# Editing a minibinder against a pRiA4b Orf3-like protein

The target was the plasmid pRiA4b Orf3-like domain-containing protein from Pseudomonadaceae.

Target sequence: MATTPSMYVLHVQLAPLVVLPPVWRRLAVTGDCSLRRLHHFIQAAFGWESRHLHEFSNGIDHYLPPDPDIGLPEAGTADDRRVKVRHALKAGDRMQYIYDFGDEWLHVIAVETNQPCEITGAWCELLDGAGACPPEDVGGPHGYMAFLQSIHSPTSPAGREALEWAGGPFDPELFDLRAAKAAVQRVCNNQWG

Starting binder sequence: SEEVEKQAEQLEKVLSLFLPASEKILSQVREFRELVKEKGGPAGVSFTETRKFRKDVSESMDKHPALAYKISRFVKALFVAIEEAKARGE

The two are predicted to dock like this:
Amino acid sequence: MATTPSMYVLHVQLAPLVVLPPVWRRLAVTGDCSLRRLHHFIQAAFGWESRHLHEFSNGIDHYLPPDPDIGLPEAGTADDRRVKVRHALKAGDRMQYIYDFGDEWLHVIAVETNQPCEITGAWCELLDGAGACPPEDVGGPHGYMAFLQSIHSPTSPAGREALEWAGGPFDPELFDLRAAKAAVQRVCNNQWG
Amino acid sequence: SEEVEKQAEQLEKVLSLFLPASEKILSQVREFRELVKEKGGPAGVSFTETRKFRKDVSESMDKHPALAYKISRFVKALFVAIEEAKARGE
């Protein structure tokens, strides 16, 4: 029997990170999306640059891109292209998404709702969000907090160095929802993953 | 036996891939340790120098995902230690 199409509303938040506002995004994704496509939607929704490794985990299972030469790194891992959202997540479930194994940006994914829908296949929309994405390669949560402390005094030697590294002014509260929605739609329309 | 030969060839392939990447990351870590000594401690290493080191290691890891998954907790522990030491002025 065919599976009824479903729509998941996911809350995705950087953690542990104590900033105001918290850095989060709310996505509507179909259950037919692969986790690889979900990775691309999260990247676009946050504004990450897709330059680093990633994985999804529920504490037991790990879903990640196989190494191009070696394949999967160990037992208990699976190719994230071959796992769908509806197979990895149930209503009320949570999952971890780690981007950049050096900086280790942990995103906690929580299922807010799971409802039948008419959309078949992979589809995503960004619904809402807050907080600026931390700069790529800033040093994870610890490095980001040090960065924010430095730019709090932007004319100091440390502040000027940090802002020069970042390429200009940085506002941790700035989130352009319209631009982020467009970025997610481009990923959705290009069928990446 | 055929199975022994197959498994030996696979192990040799894996080691041949990991060795150059491991040597590169090891060199990056050793260079950073020398920089810290030259600067009189982690606090003497600039923001830019610290970020370059982290970026170089991360890029080496990104090229070798299987190795990255095995060593990432040690790399994270080092990166956290650096930031904490700098925050304490060490």

Every structure and every verdict on binding here came from computation, and none was checked by experiment.

## The face of helix 4 and the edge of helix 3

We began with K76H, which came out about level with the starting design in the prediction. On the binder's helix 4, K76 had rested against the target's E104 and formed a salt bridge with it. Histidine still touched E104, but exchanged the bridge for a hydrogen bond to the backbone of the target's G102. One polar contact seemed to have paid for the other, and K76 stayed.

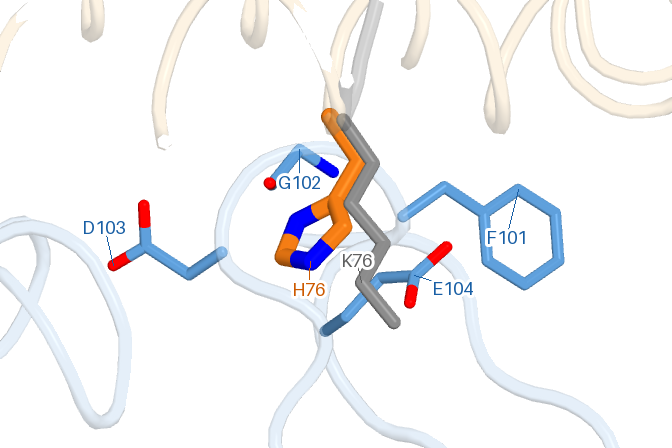
K76H beside target residues F101, G102, D103 and E104, with the old side chain in gray, the new one in orange and the target's residues in blue. These views use one predicted model apiece and draw its polar contacts as dashes; the text counts only contacts that most of the models share.

The next step, A68M, fell far behind in the prediction. A68, also on helix 4, had only grazed the target's L53 and F101, and with methionine there the binder could not be placed reliably. Perhaps the helix lay too close to the target to admit a longer side chain, so light contact need not have meant spare room. Alanine was kept.

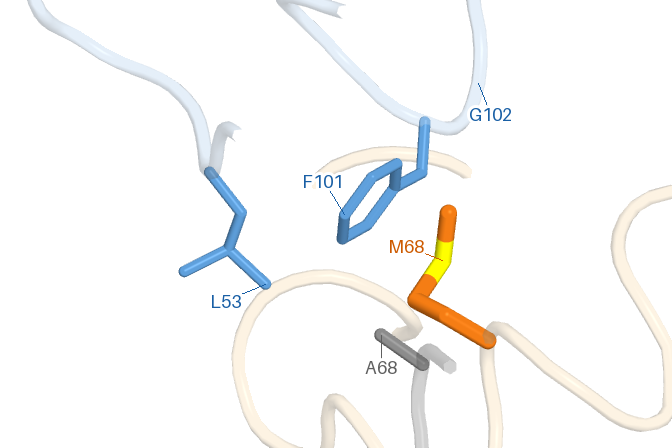
A68M, shown with the target's L53, F101 and G102.

With S72R, the design was expected to be a stronger binder. S72, on helix 4, had lain against the target's F101. Arginine preserved that contact and reached the target's E55 to form a salt bridge. Its long stem and positive tip probably suited a spot where an aromatic ring sat near an acid. This became the best design so far.

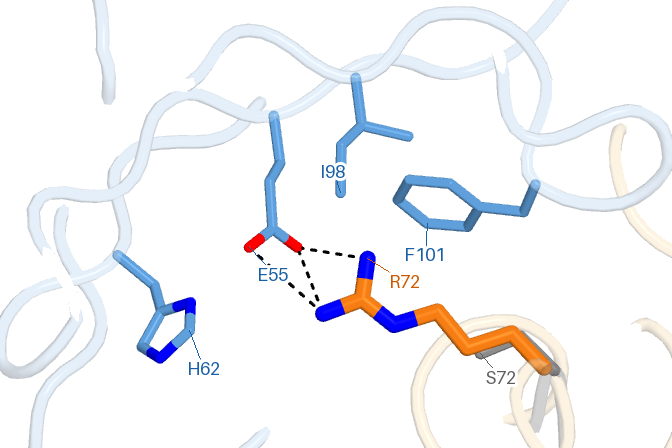
S72R among target residues E55, H62, I98 and F101.

On that new background, E59D made no real difference to the prediction. E59, on helix 3, had no lasting contact with the target, and the shorter aspartate only brushed the target's H52. The charge was the same and little seemed to be at stake, so E59 remained.

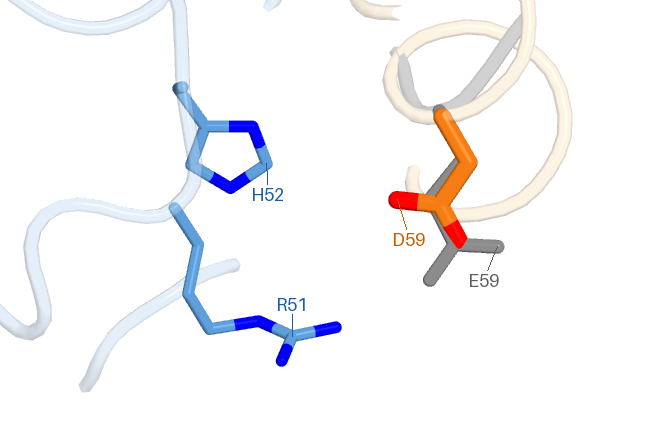
E59D near the target's R51 and H52.

## The start of helix 4

P65I was expected to be a much weaker binder than the best design so far. The binder's P65 had nestled against the target's L53, D67 and P68, all in loops. Isoleucine was also nonpolar, but its branched shape differed from proline's compact ring. The variant had no dependable bound position, and it was dropped.

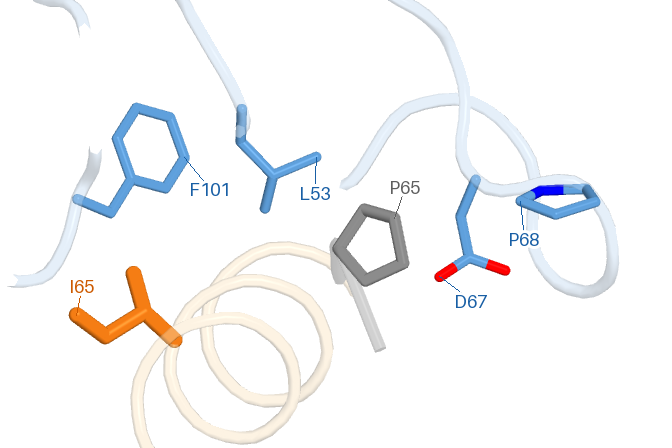
P65I laid onto the earlier design's pose, with target residues L53, D67, P68 and F101.

P65Y, at the same position, also came out far behind in the prediction. An aromatic ring can stack on a proline such as the target's P68, but no convincing complex emerged. Tyrosine may have been too large for the space, and it was not adopted.

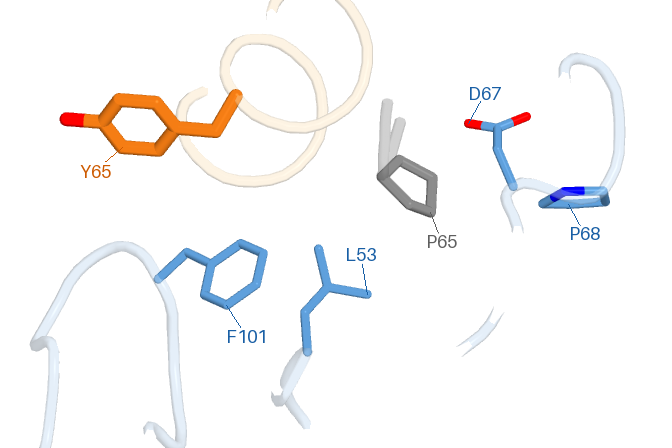
P65Y superimposed on the earlier design's pose, beside the target's L53, D67, P68 and F101.

Then came P65E, again expected to be a far weaker binder, and again without a trustworthy placement. Glutamate would have brought negative charge near the target's D67, although charge could not account for the other two results. Since branched, aromatic and acidic replacements all fared badly, the likelier lesson was that proline's snug fit, or its constraint on the backbone at the start of the helix, mattered. P65 stayed.

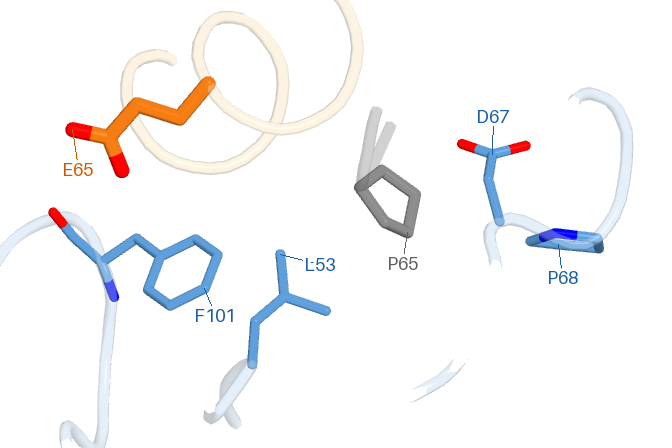
P65E placed on the earlier design's pose, with the target's L53, D67, P68 and F101.

One turn along the helix, Y69K came out behind in the prediction. Tyrosine had spread across the target's L64, P73 and E74. Of these, lysine kept only E74, while adding a salt bridge to the target's E55. Elsewhere, binder R72 gained a bridge to target E104, binder R54 lost its bridge to target D103, and binder L17 left target I70. The new charge pairs apparently could not replace the packing of a broad ring, and Y69 was retained.

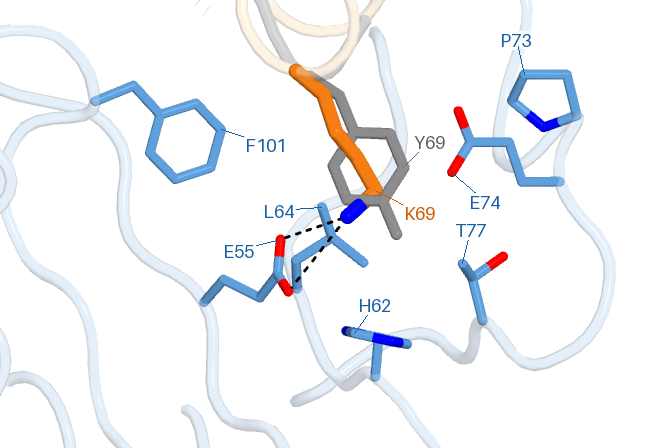
Y69K with target residues including E55, L64, P73 and E74.

## Around the rim of the interface

F47V left the prediction roughly unchanged. On helix 3, F47 had pressed against the target's F147, E161, A162 and W165, whereas valine held no persistent contact. Binder T48 also lost its backbone hydrogen bond to target E161. Binder R51 let go of target V138, whose backbone took a hydrogen bond from binder R54 instead. The contacts did not explain why so much could be lost so cheaply. F47 stayed in place.

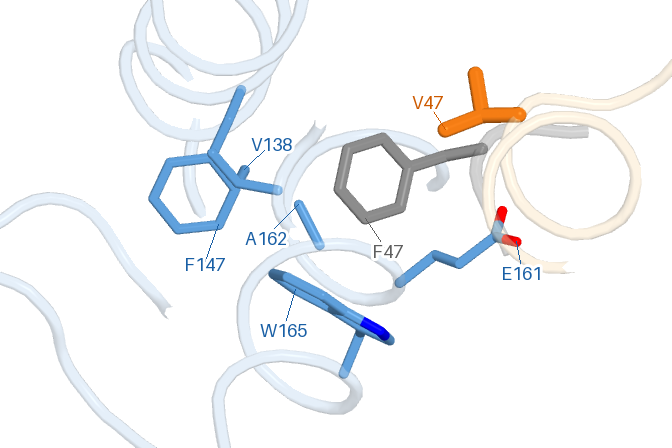
F47V facing the target's V138, F147, E161, A162 and W165.

Back on helix 4, K70L was expected to give a weaker binder. K70 had formed a salt bridge with the target's E74, and leucine found no stable partner. A nonpolar side chain presumably had little to offer that acidic loop, so lysine was kept.

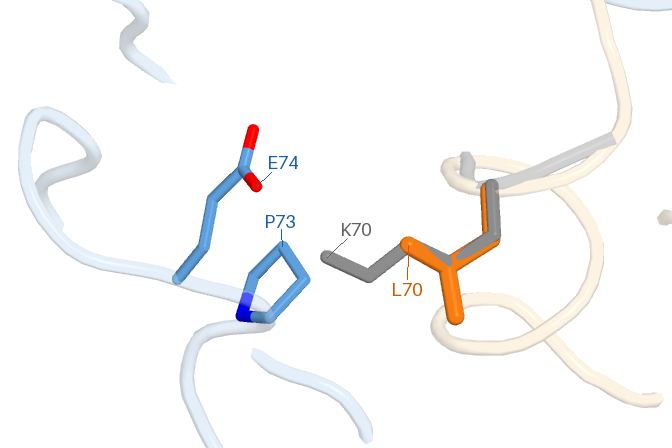
K70L alongside the target's P73 and E74.

The step to E59Q ended about even with the best design so far in the prediction. Neither glutamate nor glutamine engaged the target consistently. Shortening this side chain and removing its charge had both done little, which suggested that it lay outside the working interface. The edit was not carried forward.

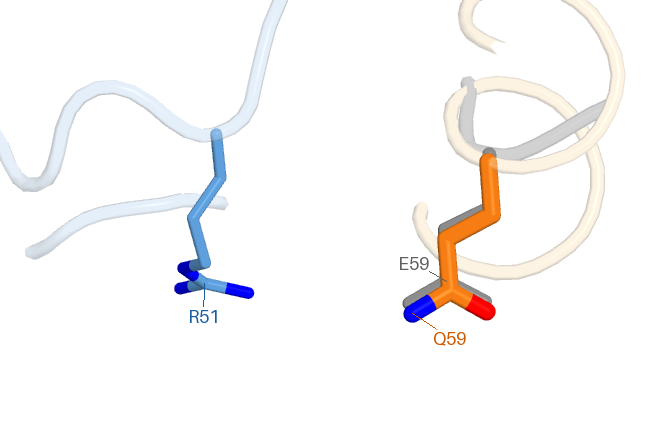
E59Q, drawn with the target's R51.

F79T put the design far behind in the prediction. On helix 4, F79 had lain against the target's G102, where the absence of a side chain can let a ring approach the backbone. Threonine made no lasting contact. Binder S58, Y69 and R72 gained contacts with target H52, T77 and E104, respectively, but binder L17 and M61 lost their packing against target I70 and F101, and binder R54 lost its hydrogen bond to target G139. The ring may have helped to seat the whole binder, and it was retained.

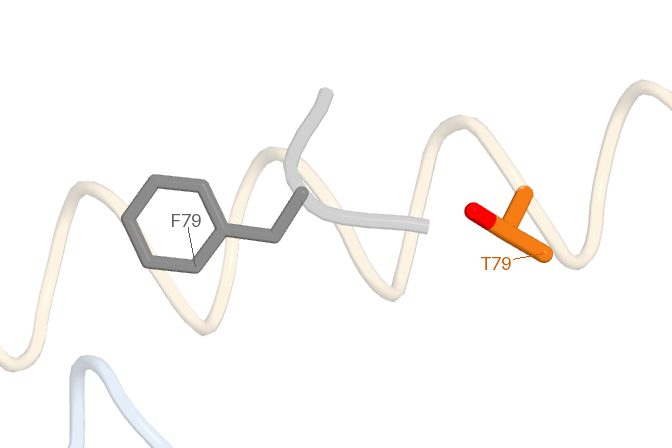
F79T, with the old binder laid onto the new pose and no target residue near enough to draw.

Farther along helix 4, K86I came out ahead in the prediction. Neither lysine nor isoleucine had a sustained contact with the target, and the binder's L17 and F18 both came away from the target's I70. These contacts did not account for the gain, though an effect on the binder's own packing was possible. K86I joined S72R in the best design so far.

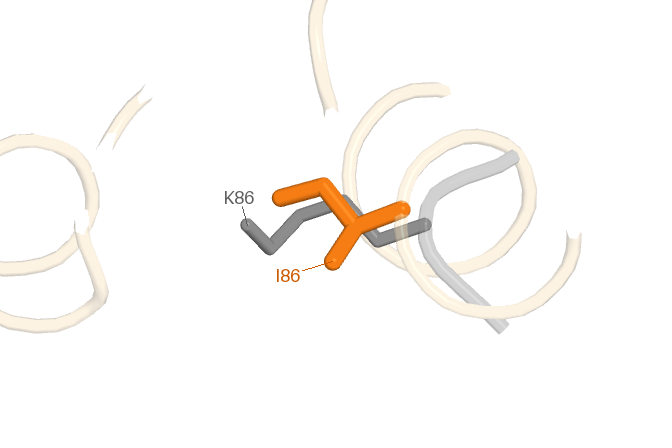
K86I, with no target residue within drawing distance.

## Beside the target's D100–E104 and D137–G139 loops

With R54L added, the design was expected to be a stronger binder. On helix 3, R54 had made a salt bridge to the target's D103, and had both touched the target's G139 and hydrogen-bonded to its backbone. Leucine merely skimmed the target's V138 and G139. Meanwhile, binder S58 gained a hydrogen bond to target D100 and binder Y69 settled against target F101, while binder R51 lost a hydrogen bond to the backbone of target G143.

A smaller, nonpolar side chain may have let neighbouring residues fit better while avoiding the cost of drawing a charge out of water. R54L was carried forward with S72R and K86I.

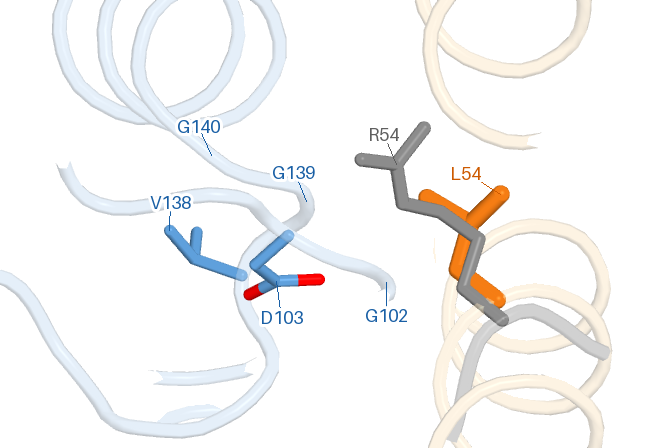
R54L amid target residues G102, D103, V138, G139 and G140.

Against this new best design so far, F79H came out behind in the prediction. Histidine kept phenylalanine's contact with target G102, touched target G139, and hydrogen-bonded to the G102 backbone and to target D103. Binder L17 and F18 returned to target I70, with L17 also meeting target D69, but binder Y69 left target F101.

Added hydrogen bonds do not always repay the cost of burying a polar group. Taken with the threonine result, this suggested a preference for a large nonpolar ring, and F79 stayed.

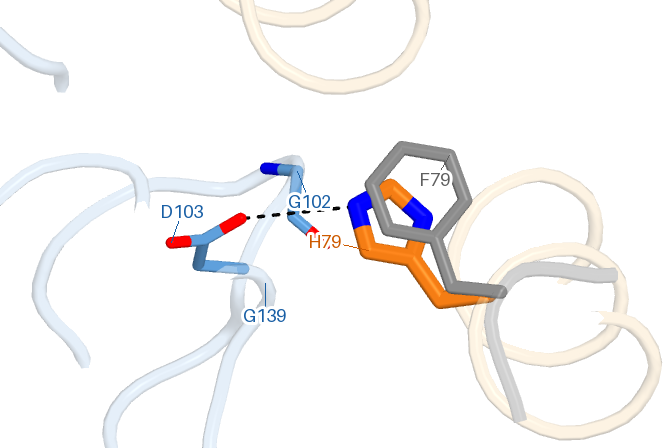
F79H next to the target's G102, D103 and G139.

A weaker binder was expected from R51V, on helix 3. The binder's R51 had stretched along the target's V138 and W165 and donated a hydrogen bond to the V138 backbone. Valine retained only W165. Binder E84 picked up a hydrogen bond to target H142, and binder Y69 lost target F101. Arginine's reach and polar tip probably both helped here, and the edit was set aside.

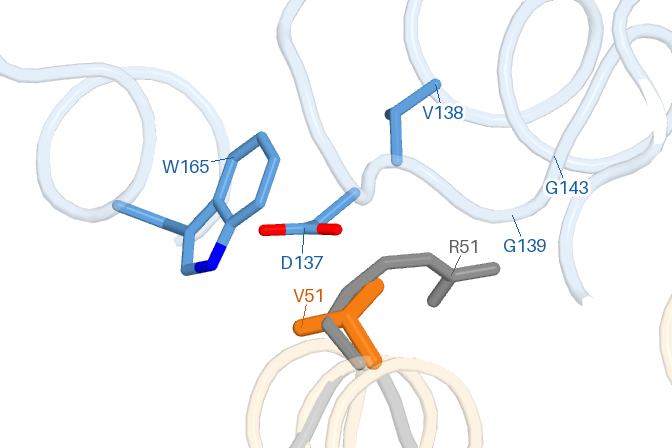
The binder's R51V with target residues D137, V138, G139, G143 and W165.

For K55R, also on helix 3, the prediction hardly moved. Lysine had touched the target's D137 while sitting close to the like charge of the target's R51. Arginine kept the D137 contact without that close approach. The two long, positive side chains appeared largely interchangeable, and K55 remained.

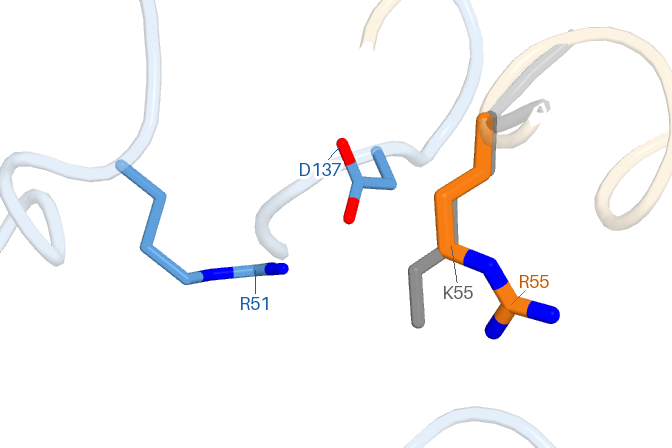
K55R, shown with the target's R51 and D137.

S58M came out behind the best design so far in the prediction. This helix 3 serine had hydrogen-bonded to the target's D100. Methionine gave up that bond and leaned on the target's D100, G102, D103 and D137, while binder Y69 lost its contact with target F101. A bulky, greasy side chain was likely a poor match for a cluster of aspartates, however much surface it covered. Serine was kept.

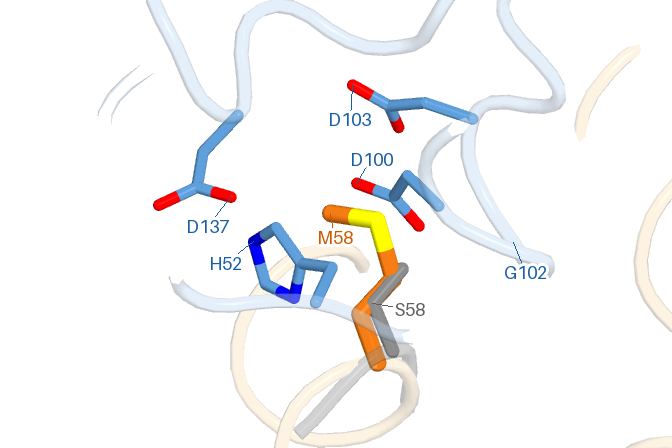
S58M among the target's H52, D100, G102, D103 and D137.

## The interface as a whole

The best design overall carried R54L+S72R+K86I. It was expected to be a far stronger binder than the starting design, and its interface was predicted with confidence.

Final binder sequence: SEEVEKQAEQLEKVLSLFLPASEKILSQVREFRELVKEKGGPAGVSFTETRKFLKDVSESMDKHPALAYKIRRFVKALFVAIEEAIARGE

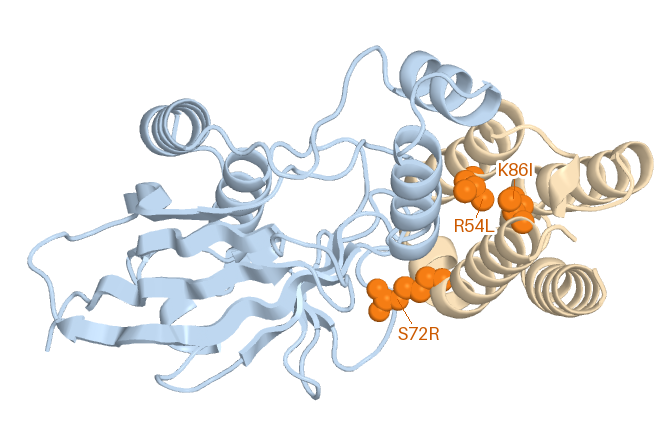
The whole final complex, with the target in pale blue, the binder in pale orange and the side chains of R54L+S72R+K86I as orange spheres.

So what did this target want? The predictions favored a binder that presented helices 3 and 4 to a surface rich in acidic loops, with binder M61, Y69 and R72 gathered around target F101. Shape seemed to matter most on helix 4: proline at 65 against target L53, D67 and P68, a small residue at 68, a broad aromatic ring at 69, and a nonpolar ring at 79 over target G102.

They favored polar side chains at particular places. These were arginine at binder position 72 for target E55, a small hydrogen-bonding residue at 58 for target D100, and arginine at 51 for target V138 and W165. Lysine was preferred to leucine at 70, although in the final complex it bonded to the backbone of target P73 instead of pairing with E74. Leucine was favored over arginine at 54, and isoleucine over lysine at 86, away from the target. Binder positions 47, 55, 59 and 76 tolerated the replacements tried, while other contacts, such as binder D62 with target H52 and L53, went untested.

The predictions argued against replacing the binder's P65, adding bulk at 58 or 68, removing the ring at 69, making 79 small or polar, and trading the long basic side chains at 51 and 70 for nonpolar ones. They also warned against judging an edit by its new salt bridges or hydrogen bonds alone, since several variants gained them and still came out behind.